Side-chain preferences of a minibinder against a PC4 domain protein

An isoleucine on one of the target's strands lay at the heart of this site, with leucines and phenylalanines from the binder gathered around it. The target was a transcriptional coactivator p15 (PC4) C-terminal domain-containing protein from Paracoccaceae, and the binder was a 94-residue miniprotein.

Target sequence: MIELGTIRKNAREEIRFTVETFKGVELVNARVWYLHASGEYRPGRQGIAFRLELLGEVLEALGKARKAVLQ

Starting binder: SKKSKKKIKKDKKRIRKLLDKYLDKIYKLVKAGDYGKKLRKAVGTYFALLLIAQLFFSFEEFSKVKKKFLKRNSKNGGIYFDNDETGELEAPKQ

That isoleucine, Ile48, belonged to a surface made of both strands and helices. The binder's second helix reached across both parts, while its first strand paired with the target's backbone at Ala49. Every structure and every verdict on binding here came from calculation, not from experiment. Each mutant carried one substitution and was compared with the template, meaning the best design up to that point.

1. Q54S was predicted to be strongly deleterious. In the binder's second helix, Gln54 had rested against the target's Ile15, Ala30, Val32 and Gln46, with its side chain hydrogen-bonded to the backbone of Ala30. Serine touched only Gly47, and the main-chain bonds from this position to Lys9 and Gln46 disappeared, as did the one from binder Phe57 to Lys9. Serine was probably too short to reach glutamine's partner.

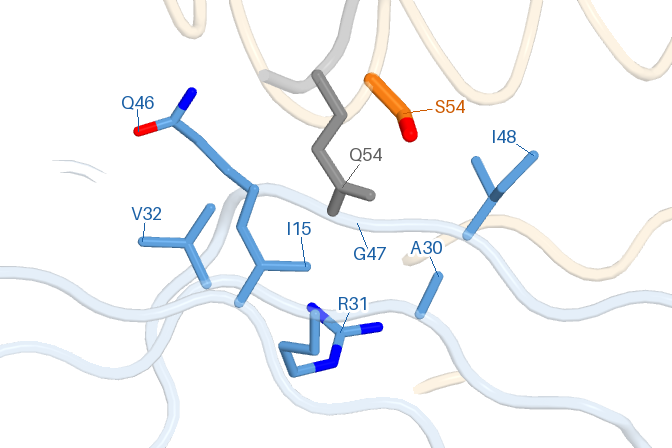
Q54S, with the old side chain in gray, the new one in orange and target residues, including Ile15, Ala30 and Gly47, in blue. Here and below, any dashes link polar atoms that lie close in one sampled model; the text follows the consensus of the predictions, so the two can differ.

2. Q54Y was heavily disfavored by the calculation. Tyrosine still lay against the target's Ile15, Val32 and Gln46, but it hydrogen-bonded to the backbone of Val32 and Gln46 in place of Ala30. Binder residues Leu51, Phe59 and Phe62 also lost packing, which suggested that making room for the ring disturbed its neighbors.

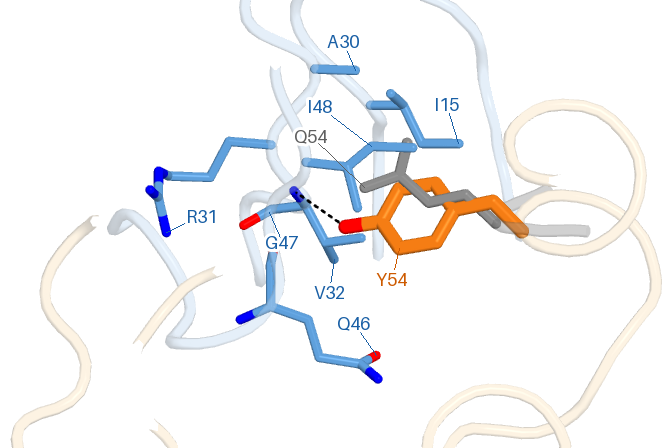
Q54Y beside target residues including Ile15, Ala30, Val32 and Gln46.

3. D82Y was predicted to boost binding. Asp82, on the binder's first strand, had formed a salt bridge with the target's Arg31. Tyrosine traded this for a hydrogen bond to Asn29 and packing against Asn29, Arg31 and Gly47. A ring with a polar tip apparently made better use of this patch than a simple charge pair did. The mutant became the template.

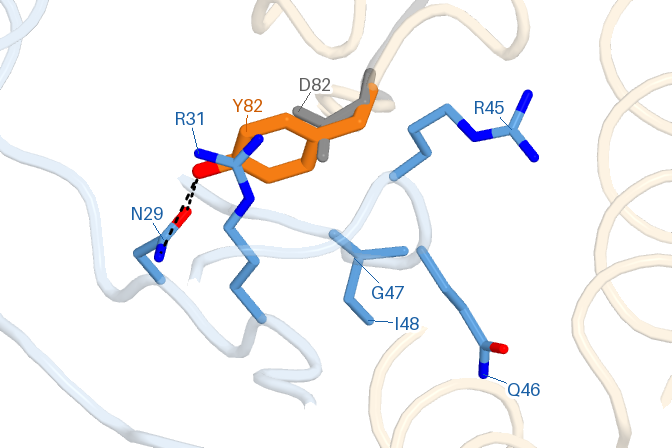
D82Y with the target's Asn29, Arg31, Gly47 and their neighbors.

4. Q54A was expected to hurt badly. The bonds from binder Gln54 to the target's Ala30 and Lys9 were gone, and alanine only grazed Lys9, Val32 and Gln46. A new backbone pairing between binder Gly78 and target Arg51 did not make up the difference. Although alanine generally suits a helix, its methyl group offered no substitute for the amide.

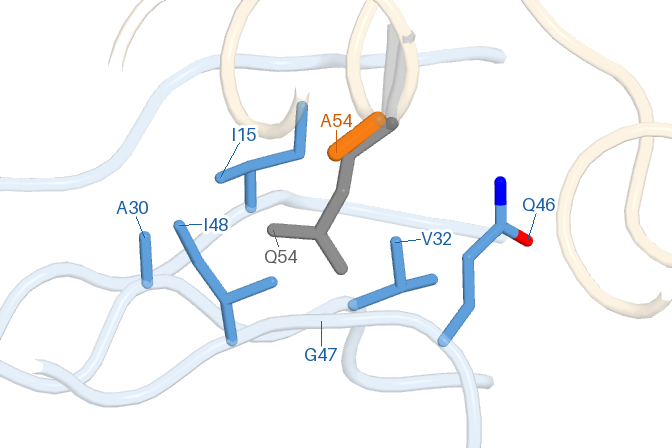
Q54A among target residues including Ala30, Val32 and Gln46.

5. The calculation strongly disfavored Q54W. Whereas glutamine had bonded to the target's Ala30 and Lys9, this mutant could not be placed reliably, so there were no new contacts to interpret. The indole may simply have been too bulky for the site.

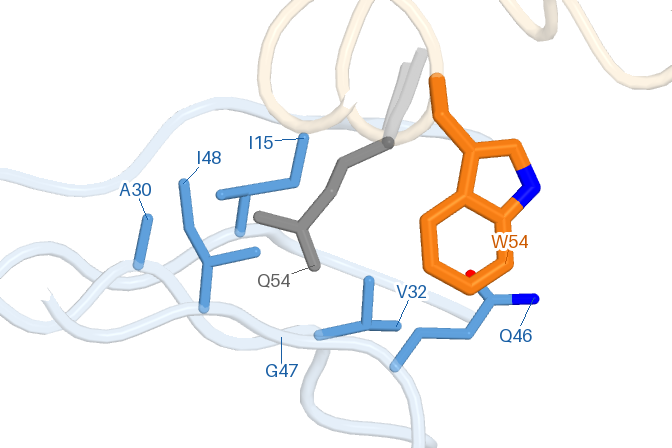
Q54W, shown with target residues including Ile15, Ala30 and Gln46.

6. D11I was predicted to be beneficial. Asp11, in the binder's first helix, had made no lasting contact, whereas isoleucine settled against the target's Leu70. Nearby, binder Arg14 gained packing on Val69 and hydrogen bonds to the backbone of Val69 and Gln71. Placing a nonpolar side chain opposite a leucine plausibly steadied this whole edge of the interface. Ile11 joined Tyr82 in the template.

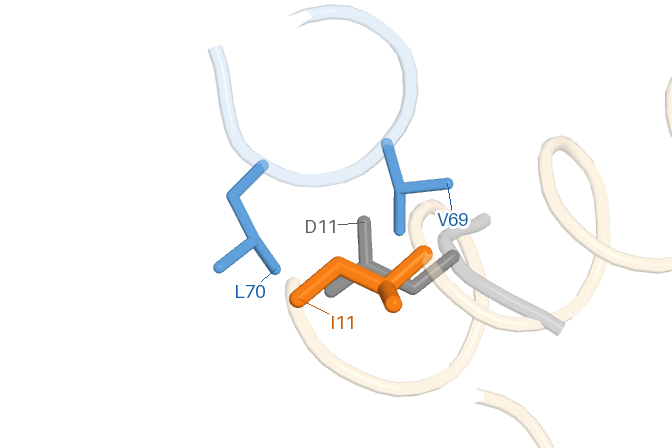
D11I opposite the target's Val69 and Leu70.

7. R14L was predicted to diminish binding. Arginine had both packed against the target's Val69 and Gln71 and bonded to their backbone, but leucine found no stable partner. The binder's Ile11, Ile15 and Ile52 also came away from the target's Leu70, Val69 and Ala65, respectively. Arginine's reach and hydrogen-bond donors likely suited the exposed carbonyls at the end of the target helix.

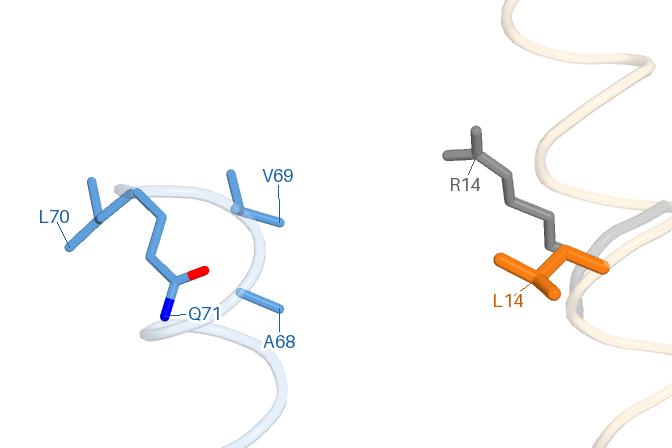
R14L near the target's Ala68, Val69, Leu70 and Gln71.

8. R40F was predicted to be neutral. In the binder's second helix, phenylalanine kept arginine's packing against the target's Leu54 and Glu57 but could not form its salt bridge with Glu57. The bridge from binder Lys41 to target Glu60 was lost too. Covering this surface seemed to matter more than pairing its charges, and the template kept Arg40.

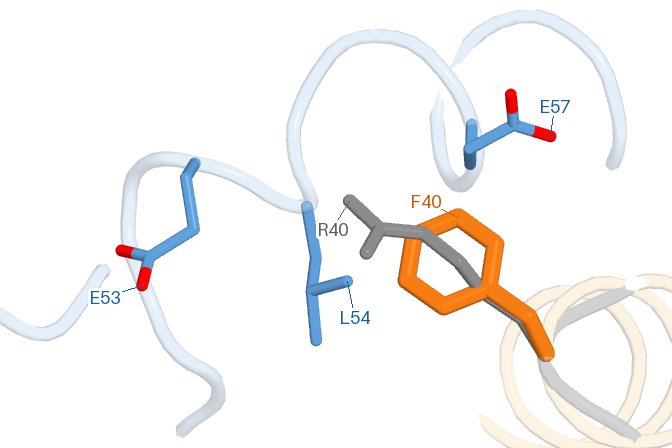
R40F alongside the target's Glu53, Leu54 and Glu57.

9. Y82H was expected neither to help nor to hurt. Like tyrosine, histidine hydrogen-bonded to the target's Asn29 and lay against Arg31 and Gly47, and it added a backbone pairing with Gly47. Elsewhere, binder Phe47 and Gln54 gained packing, while Lys41 lost its salt bridge to target Glu60. Either polar ring appeared able to do the job, and Tyr82 stayed.

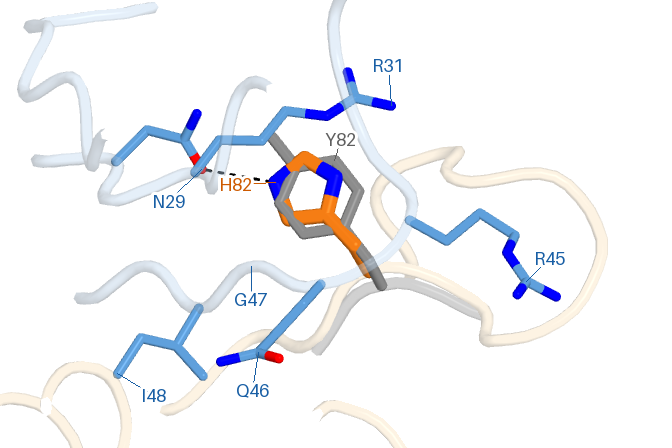
Y82H with target residues including Asn29, Arg31 and Gly47.

10. L51Y was predicted to diminish binding sharply. Leu51, in the binder's second helix, had sat against the target's Ile48, which tyrosine hardly brushed. Farther away, binder Arg14 lost its bond to Gln71, and binder Arg40 let go of Glu57. The larger, more polar side chain probably fitted this hydrophobic spot poorly and shifted the binder.

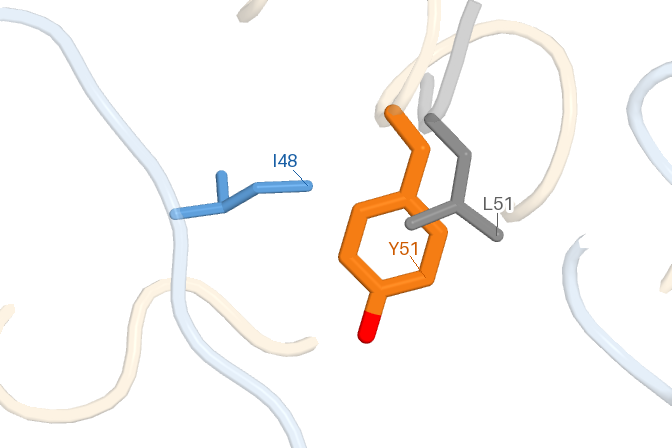
L51Y at the target's Ile48, with the old binder superimposed on the new pose.

11. Q54T was disfavored by the calculation. Threonine kept the main-chain bond to the target's Lys9, added one to Gln46 and touched Ile15, but lacked glutamine's bond to Ala30. Neighboring contacts were reshuffled, with binder Leu55 leaving target Ile7, for example. The local contacts it did make may explain why the penalty was milder than for serine or alanine.

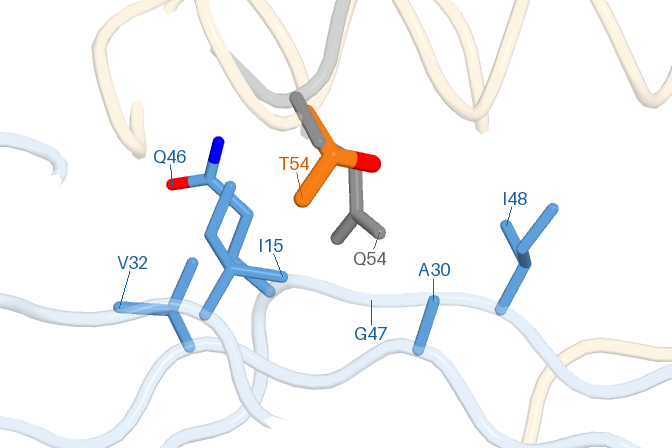
Q54T amid target residues including Ile15, Ala30 and Gln46.

12. Q54R was expected to hurt considerably. Arginine lay along the target's Gln46, Gly47 and Ile48 and made no bond to Ala30. The next few binder residues picked up contacts with Lys9 and Gln46, but binder Leu50 lost Ile48 and binder Arg14 lost its packing on Val69. Length and hydrogen-bond donors alone were apparently not enough to replace glutamine.

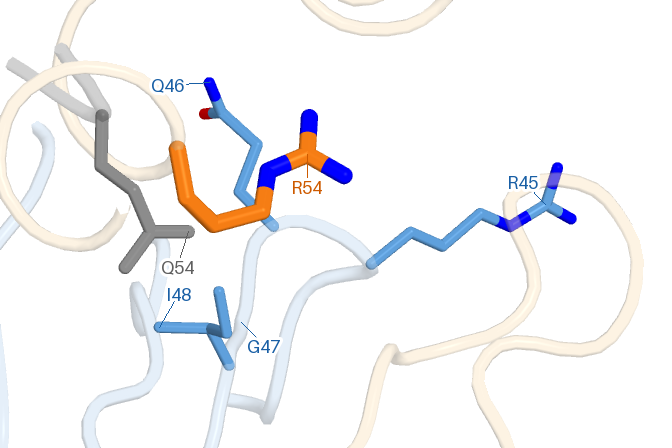
Q54R with the target's Arg45 through Ile48, the old binder overlaid on the new pose.

13. F47I was strongly favored by the calculation. Phe47, in the binder's second helix, had contacted the target's Phe50, Leu54 and Val58, and isoleucine retained only Phe50 and Val58. The contacts did not explain so large a gain, though a smaller aliphatic group may have let the helix seat more comfortably. Ile47 was carried into the template.

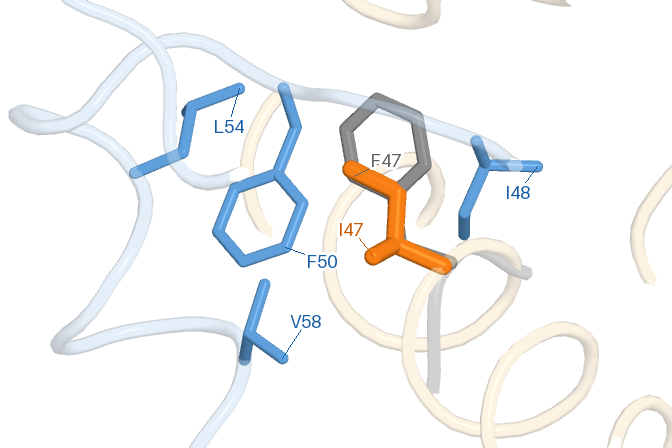
F47I with the target's Ile48, Phe50, Leu54 and Val58.

14. F62K was predicted to be highly deleterious. From the binder's third helix, Phe62 had covered the target's Gln46 and Ile48, while lysine held on to nothing consistently. Binder Arg40 and Leu55 gained contacts, but binder Ile11 and Ile15 parted from the target's Leu70 and Val69. A flexible, charged side chain was presumably a poor cover for Ile48.

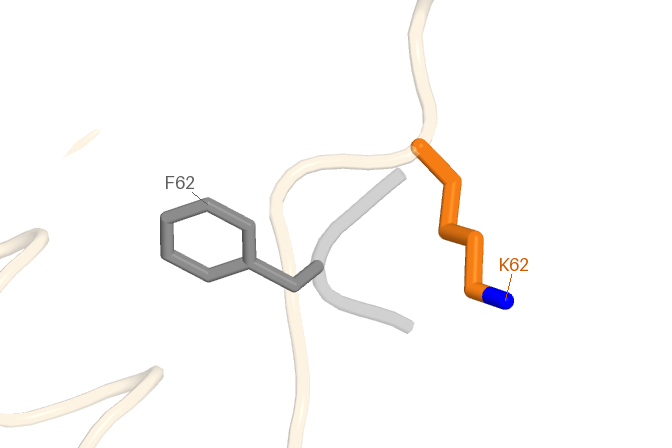
F62K, with the old binder superimposed on the new pose.

15. Y80F was predicted to diminish binding greatly. On the binder's first strand, Tyr80 had nestled against the target's Phe22, Leu27 and Ala49 and paired with the backbone of Ala49. Phenylalanine maintained none of this. Since the missing hydroxyl had shown no hydrogen bond to the target, the contacts left it unclear why such a small change cost so much.

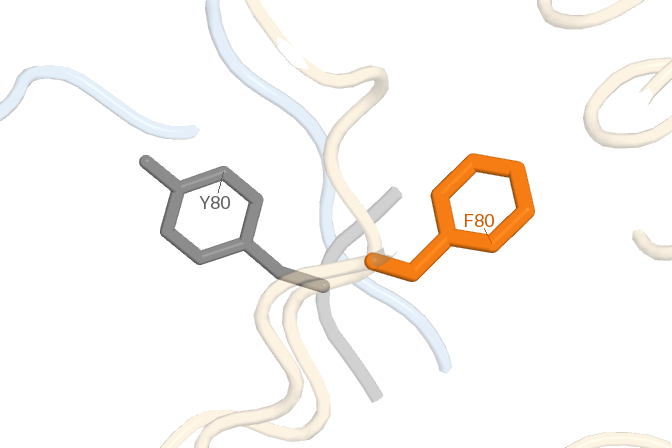
Y80F, with the old binder overlaid on the new pose.

16. The calculation heavily disfavored F57Q. Phe57, in the loop after the binder's second helix, had bonded to the target's Lys9 through its main chain, and the mutant gave no trustworthy model of the complex. Glutamine could in principle have made the same bond, so the ring may have served to shape the binder's own loop.

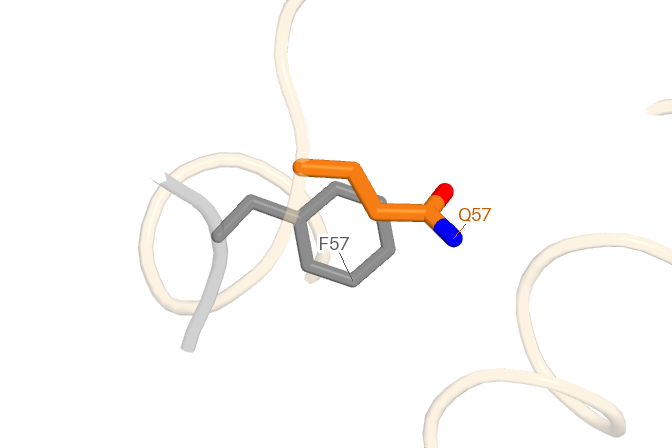
A close view of the F57Q substitution.

The best design overall combined D11I, F47I and D82Y. It was strongly favored over the starting binder by the calculation, and its interface was modelled with confidence.

Final binder: SKKSKKKIKKIKKRIRKLLDKYLDKIYKLVKAGDYGKKLRKAVGTYIALLLIAQLFFSFEEFSKVKKKFLKRNSKNGGIYFYNDETGELEAPKQ

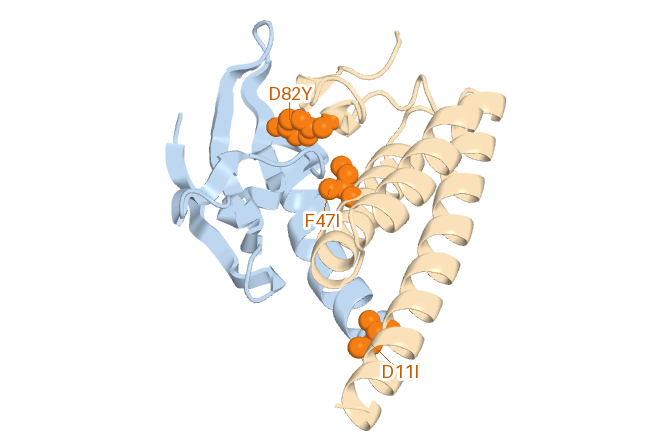
The final complex, with the target in pale blue, the binder in pale orange and the side chains that differ from the start as orange spheres.

Taken together, the predictions favored a closely fitted hydrophobic center. On the binder, that meant isoleucine at position 47 against the target's Phe50 and Val58, with leucine at 51 and phenylalanine at 62 over the target's Ile48. At the end of the target helix, they favored isoleucine at binder position 11 to meet Leu70 and arginine at 14 to bond to the backbone. Along the target's strands, they favored glutamine at 54, the only residue tried there that bonded to Ala30, together with tyrosine at 80, a polar ring such as tyrosine or histidine at 82, and phenylalanine in the loop at 57.

The salt bridges at binder positions 40 and 82 appeared dispensable when a ring supplied packing. The changes to avoid, by these predictions, were tyrosine or lysine in place of the hydrophobic residues at 51 and 62, respectively, the loss of the backbone-binding side chains at 14 and 54, and the removal of the ring at 57 or the hydroxyl at 80.